# Editing a minibinder against a TrmB domain-containing protein

The target was the transcription regulator TrmB N-terminal domain-containing protein from Lachnospiraceae.

Target sequence: MEDKIKNQIDIINNKIKELNSLYHIAANRSGISDGEIGIWSVLLRPKEEYSQQDLSELLSLPKQTVNSIISGLTKKGFVYLKHVSGTRNRKVICLTEEGLKYGTNHVKWIFDAEESVLEQTDLK

Starting binder sequence: SEVIEEMEKEIEDFKKILGFEDVDVSKYFYDEDFFSSFGSFGNFPPFKLKKHFMEQLEEFLKNQ

Here is the predicted structure of the unmutated complex.
Amino acid sequence: MEDKIKNQIDIINNKIKELNSLYHIAANRSGISDGEIGIWSVLLRPKEEYSQQDLSELLSLPKQTVNSIISGLTKKGFVYLKHVSGTRNRKVICLTEEGLKYGTNHVKWIFDAEESVLEQTDLK
Amino acid sequence: SEVIEEMEKEIEDFKKILGFEDVDVSKYFYDEDFFSSFGSFGNFPPFKLKKHFMEQLEEFLKNQ
């Protein structure tokens, strides 16, 4: 076996760790935390509205962590909470014009880079 | 291995597009971080390239 296959799995796992490091470096360059880049990856999706609980589940982040990040974005004027009509307590996170502009100009480039890599792979 | 070569190419392309060609990424291997916990996302993972890498690993393992 053997040891060759174990070595290849180790190499693959190291490539995955390298990818994780690139996300971390990109978040640092954008001046935001790793958790915040995860939240932006969801908030920048078109025509979808998510609650803080939805973000916690999608990103496997504690609810308190999501609340802290969303509160920070609210204070910066990038998001606000909107009550969903016809529900008791569901609030969804909405981007302000400033939030959309910030996310598009400072964060989306990372997700666009991922799409570009995947498009190049498909063309081969 | 074909999977390893593809992953290396994809990392190189990602680094180039991000502008990180000169960055020593190995200095970040030692820390547990948020991205390390994404080993298995739900039906809607936030990082498409990470999802692709996990699928490539899964495919490699199936073919052994």

All structures and binding outcomes were computed, not measured.

## Design 1: p.Glu32Ser/p.Lys48Pro

This design scored level with the starting binder, which remained the baseline. At the start of binder helix 3, Pro48 gave up lysine's salt bridge to target Glu115 and backbone hydrogen bond to Glu114, resting against target Arg45 instead. In helix 2, Ser32 gained a hydrogen bond to target Asp34, so gains may have offset losses.

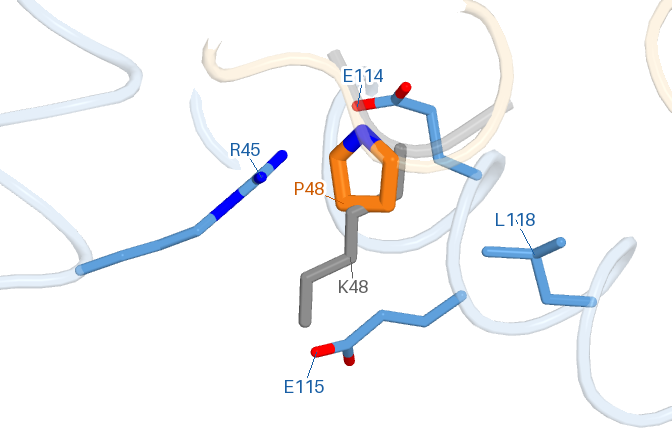
Binder edit p.Lys48Pro (old side chain gray, new orange) with target Arg45, Glu114, Glu115 and Leu118 (blue). The close-ups each come from a single predicted structure, whose polar contacts are dashed; the discussion ignores those that don't recur across predictions.

## Design 2: p.Phe38Met/p.His52Phe

Predicted binding was essentially unchanged, and the baseline stood. Loop residue Met38 lost phenylalanine's contact with target Leu59. In helix 3, Phe52 kept histidine's contact with target Leu118 and also reached Thr121, possibly trading one hydrophobic contact for another.

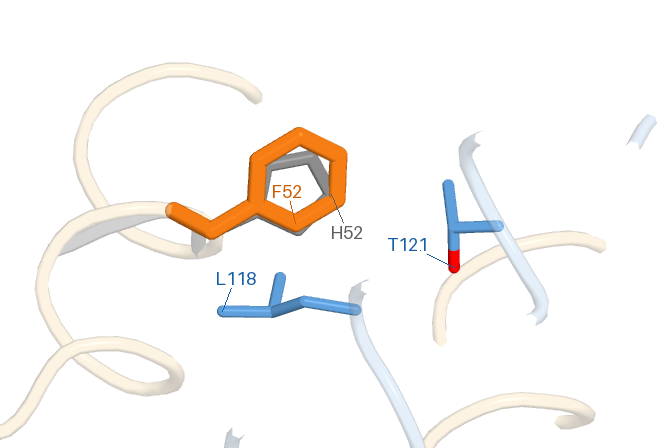
Edit p.His52Phe with target Leu118 and Thr121.

## Design 3: p.Glu8Tyr/p.Leu49Asn

The pair scored far below the baseline and was dropped. No reliable complex emerged. Binder Glu8 had formed a salt bridge with target Lys15, while Leu49 had nestled among target Leu19, Glu114, Val117 and Leu118. Polar asparagine probably suited that largely hydrophobic pocket poorly, though losing the salt bridge could also have mattered.

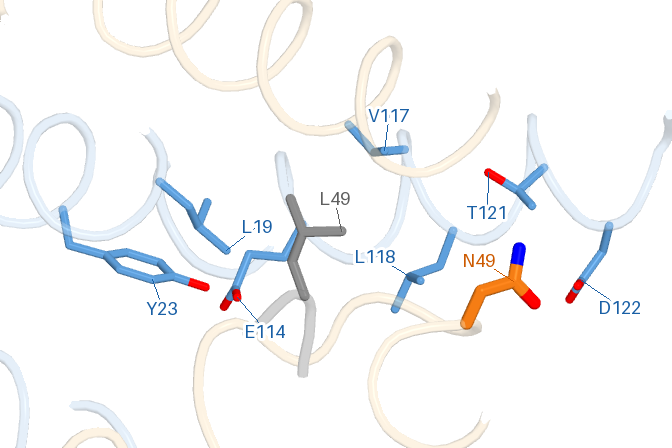
Edit p.Leu49Asn, overlaid on the baseline's pose, with target Leu19, Glu114, Val117 and Leu118.

## Design 4: p.Glu8Met/p.Leu18Ser/p.Phe60Trp/p.Gln64Glu

This design was predicted to bind much worse and was discarded. In helix 1, uncharged Met8 still touched target Lys15 but could not form a salt bridge, and small, polar Ser18 only grazed Trp109 and Ala113, which leucine had covered. Trp60 retained phenylalanine's partners, whereas Glu64 drew back from target Ile5. Lost packing and charge pairing were both plausible causes.

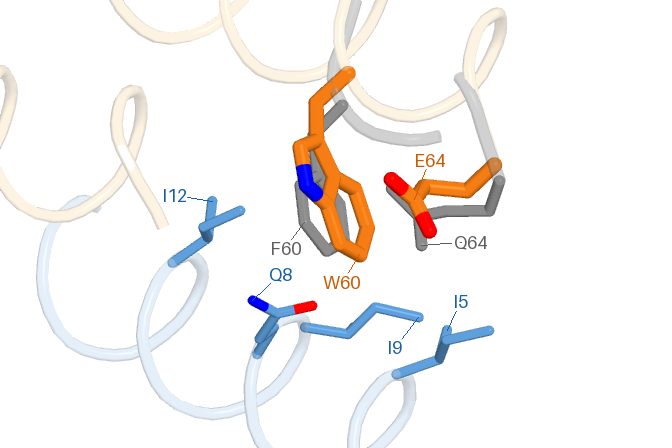
Edits p.Phe60Trp/p.Gln64Glu with target Ile5, Gln8, Ile9 and Ile12.

## Design 5: p.Asp33Glu/p.Phe53Trp/p.Leu57Met/p.Gln64Glu

These edits scored below the baseline and were not kept. In helix 3, Trp53 met the same target residues as phenylalanine (Lys15, Ile16 and Leu19), but Met57 held only Ile12, losing Ile16. Glu33 lost faint contacts, and Glu64 stayed on target Ile5. Helix 1 also lost contacts with target Ile12 and Lys15, perhaps because the bulkier tryptophan disturbed neighboring packing.

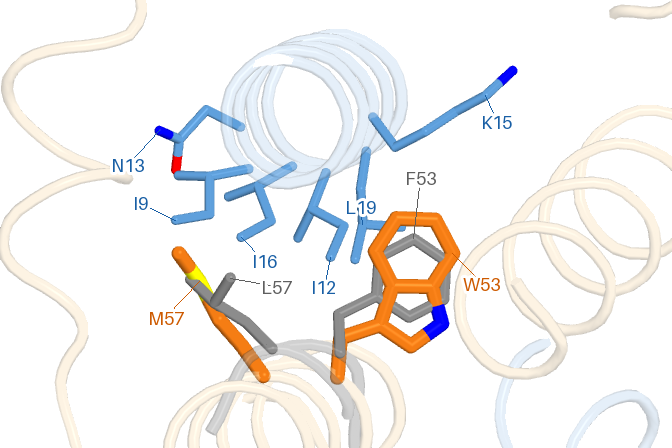
Edits p.Phe53Trp/p.Leu57Met with target Ile12, Lys15, Ile16 and Leu19.

## Design 6: p.Ser1Glu/p.Lys48Arg

Predicted binding was far worse, so the baseline was retained. Glu1, at the binder's N-terminus, gained a salt bridge to target Lys4. Arg48 preserved lysine's interactions with target Glu114 and Glu115 and added packing against Leu118. These apparently favorable contacts did not explain the result.

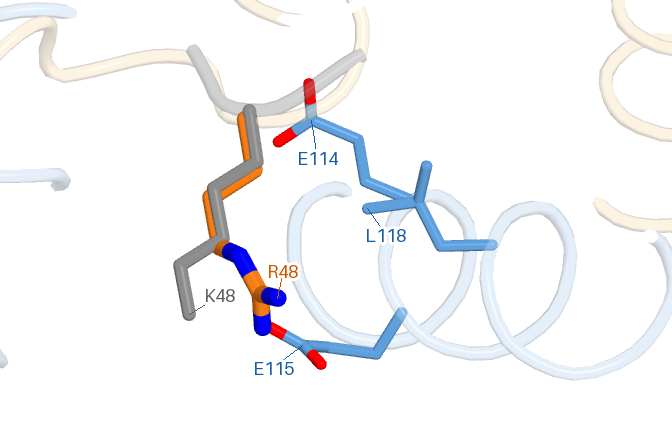
Edit p.Lys48Arg with target Glu114, Glu115 and Leu118.

## Design 7: p.Ile11Val/p.Phe20Leu

This pair scored about the same as the baseline and did not replace it. Shorter Val11, in helix 1, kept target Glu18 but lost Lys15. Loop residue Leu20 kept target Ile25 and Arg29, exchanging Ala26 and Trp109 for Leu22. Both sites seemed to tolerate a smaller hydrophobic side chain.

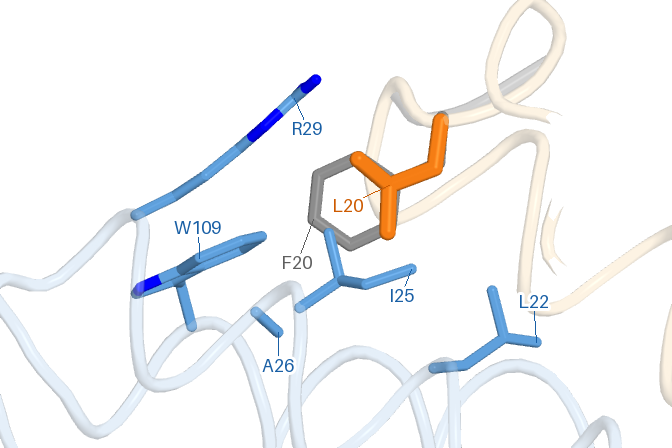
Edit p.Phe20Leu with target Leu22, Ile25, Ala26, Arg29 and Trp109.

## Design 8: p.Lys9His/p.Glu10Asp/p.Phe14Ala/p.Leu57Pro

The design fell far below the baseline and was set aside. Its placement on the target was uncertain. Binder Phe14 had filled a pocket formed by target Leu19, Leu22, Tyr23, Ala113, Glu114 and Val117, which alanine would leave mostly empty. Proline could distort helix 3, and shorter Asp10 might miss the hydrogen bond to target Thr121. Any relief from removing Lys9, near like-charged target Lys124, was apparently outweighed.

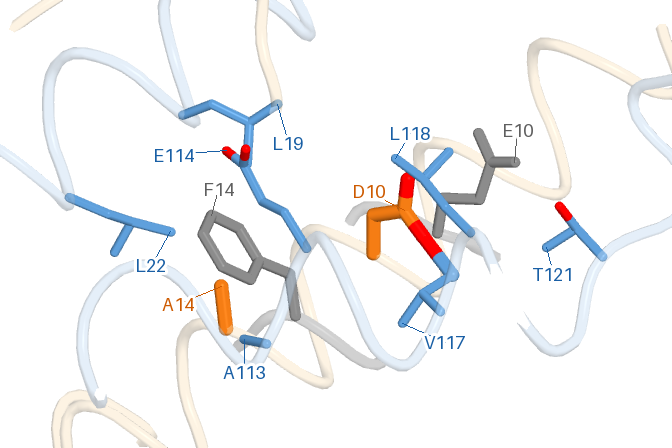
Edits p.Phe14Ala/p.Glu10Asp with target Leu19, Leu22, Val117 and Thr121.

## Design 9: p.Glu10Gln/p.Glu12Lys

The prediction hardly moved, and neither edit was adopted. Gln10 reproduced glutamate's packing against target Val117 and hydrogen bond to Thr121, suggesting that a negative charge was unnecessary there. Binder position 12 made no lasting target contact with either charge.

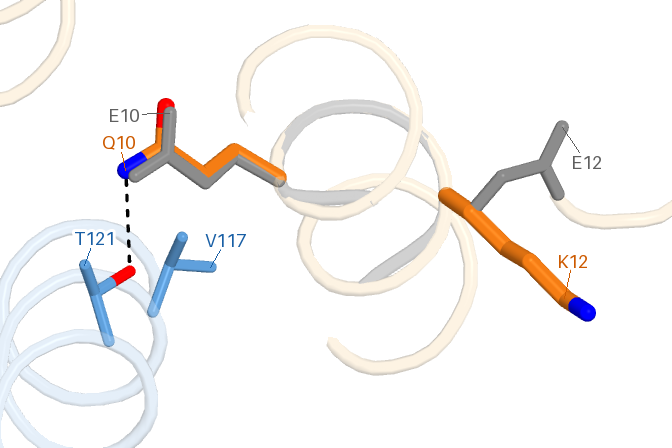
Edits p.Glu10Gln/p.Glu12Lys with target Val117 and Thr121.

## Design 10: p.Lys15Leu/p.Val25Ile/p.Tyr28Met/p.Ser36Pro

This combination scored on a par with the baseline, which stayed in place. Leu15 and Ile25 kept their predecessors' contacts, both touching target Leu22. In helix 2, Met28 retained target Ile25 but lost Ser21 and His24, while Pro36 reached target Leu59. Binder Tyr30 picked up target Ser21 and Asp34, possibly compensating.

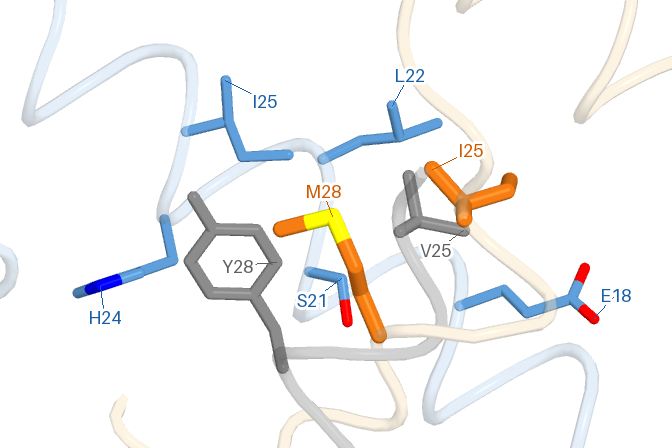
Edits p.Val25Ile/p.Tyr28Met with target Glu18, Ser21, Leu22, His24 and Ile25.

## Design 11: p.Val3Ile/p.Met7Leu/p.Lys9Leu/p.Leu49Lys

The design was predicted to bind far worse and was not carried forward. It yielded no dependable binding arrangement. Binder Val3 and Met7 had both contacted target Ile12, and their replacements remained hydrophobic, while Leu9 removed a charge near target Lys124. Lys49, however, would bring a charge among target Leu19, Val117 and Leu118. As in design 3, a polar residue here was a likely cause, though not an isolated one.

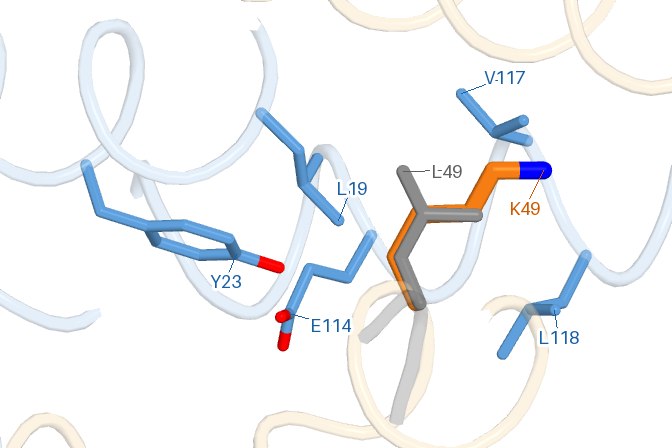
Edit p.Leu49Lys with target Leu19, Glu114, Val117 and Leu118.

## Design 12: p.Glu6Lys/p.Ile11Val/p.Glu32Ser/p.Phe38Leu

This design scored above the baseline and replaced it. Ser32 settled against target Asn20, where glutamate had made no stable contact, and Leu38 preserved packing against Leu59. Val11 still touched target Glu18, and Lys6, like glutamate, only brushed Thr121. Binder Asp31 also gained a backbone hydrogen bond to target His24. Helix 2 may have fitted more closely, but Val11 and Ser32 had each appeared in neutral designs, and no single edit could be credited.

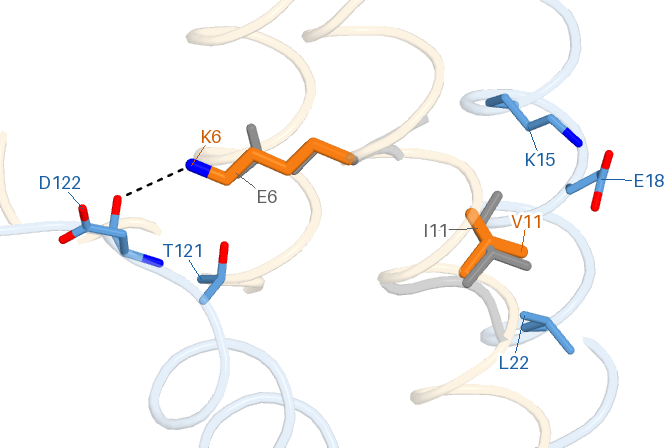
Edits p.Ile11Val/p.Glu6Lys with target Lys15, Glu18 and Thr121.

## Design 13: p.Asp31Leu/p.Ser36Asp

Predicted to bind better than design 12, this pair was added to the baseline. In helix 2, Leu31 lay against target His24 without the earlier backbone hydrogen bond, and Asp36 maintained serine's hydrogen bond to Asn20. Binder Ser32 now also hydrogen-bonded to target Asn20, and Val25 gained contact with Ser21. A nonpolar side chain against the histidine ring and additional hydrogen bonding to the asparagine may both have helped.

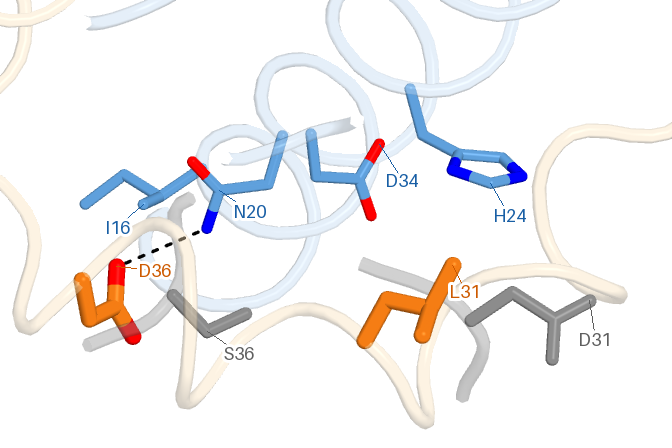
Edits p.Asp31Leu/p.Ser36Asp with target Ile16, Asn20, His24 and Asp34.

## Design 14: p.Phe35Leu/p.Phe53Leu

These edits scored below the baseline, design 13, and were dropped. Leu35 kept target Asn20, His24 and Asp34 but lost Tyr23. Leu53 only skimmed target Leu19, whereas phenylalanine had spanned Lys15, Ile16 and Leu19. Leucine seemed too small at one or both sites. Tryptophan at 53 had also accompanied a decline, so size alone was probably not enough.

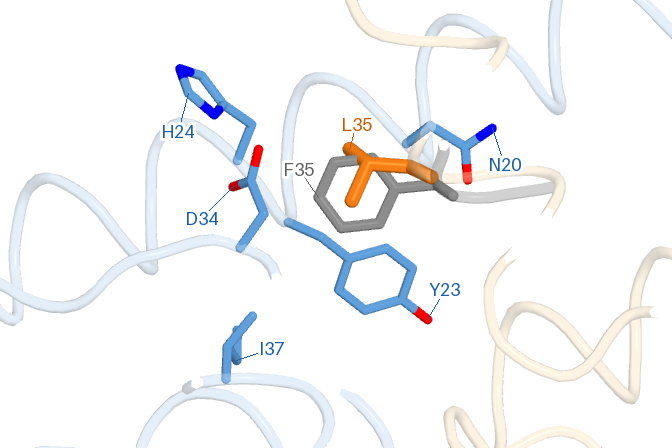
Edit p.Phe35Leu with target Asn20, Tyr23, His24 and Asp34.

## Design 15: p.Lys6Gln/p.Val25Leu/p.Tyr28Arg/p.Lys50Glu

This design was predicted to bind worse, leaving the baseline unchanged. Glu50 kept a backbone hydrogen bond to target Tyr23 but lost lysine's packing against Leu19 and Tyr23 and its hydrogen bond to Asn20. Arg28 lost tyrosine's contacts, Leu25 lost target Ser21, and Gln6 remained peripheral. The combined losses probably loosened the hold on this target helix.

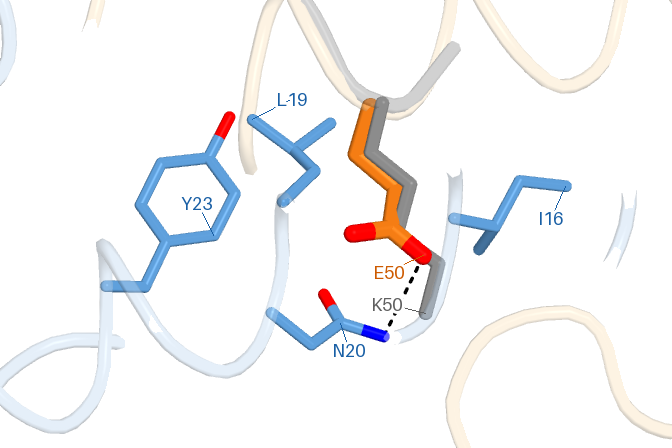
Edit p.Lys50Glu with target Ile16, Leu19, Asn20 and Tyr23.

## Design 16: p.Lys6Ala/p.Phe14Ile/p.Phe47Leu/p.Leu61Thr

The design scored far below the baseline and was not retained. Ile14 still touched target Ala113, Glu114 and Val117 but no longer reached Leu19, Leu22 or Tyr23 across the pocket. Leu47 kept phenylalanine's partners and added target Glu114, Thr61 retreated from Ile9, and Ala6 lost a marginal contact. Together with design 8, this suggested that position 14 needed a large side chain, although neither design isolated it.

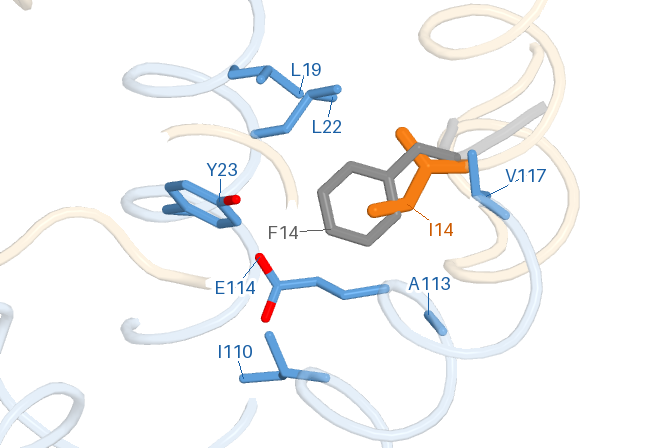
Edit p.Phe14Ile with target Leu19, Leu22, Tyr23, Ala113, Glu114 and Val117.

## The final design

Design 13 was the best overall, with a confidently modeled interface, and was predicted to bind better than the start. It carried p.Glu6Lys/p.Ile11Val/p.Asp31Leu/p.Glu32Ser/p.Ser36Asp/p.Phe38Leu.

Final binder sequence: SEVIEKMEKEVEDFKKILGFEDVDVSKYFYLSDFFDSLGSFGNFPPFKLKKHFMEQLEEFLKNQ

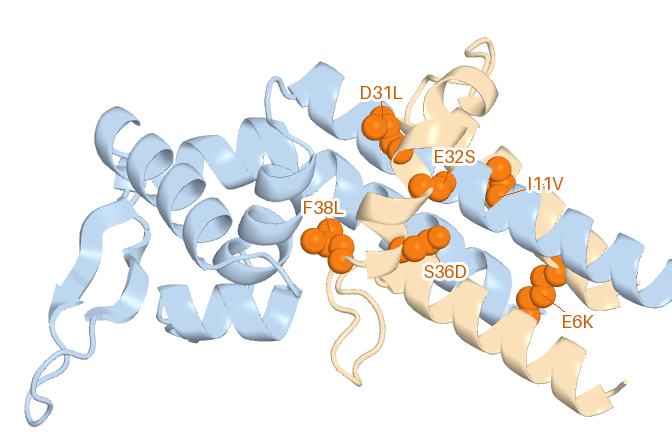
The final complex, with the target pale blue, the binder pale orange and side chains differing from the start as orange spheres.

## What the predictions favored

Because edits came in groups, each positional preference was an inference. The predictions favored a hydrophobic core: binder Phe14 bridging the target helices bearing Leu19 and Val117, Leu49 beside Leu118, and Leu18 against Trp109. They also favored keeping binder Phe35 against target Tyr23, and Phe53 and Leu57 along target Ile12, Ile16 and Leu19.

Around that core, they favored binder Glu8 near target Lys15, hydrogen-bonding side chains at 32, 36 and 50 around target Asn20, and leucine at 31 against target His24. Binder position 10 accepted glutamate or glutamine, and positions 11, 20 and 38 tolerated smaller hydrophobic residues.

The changes to avoid were polar residues at binder positions 18 and 49, smaller side chains at 14, resizing Phe53 and reversing the charge of Lys50. Additional contacts alone did not guarantee better predicted binding.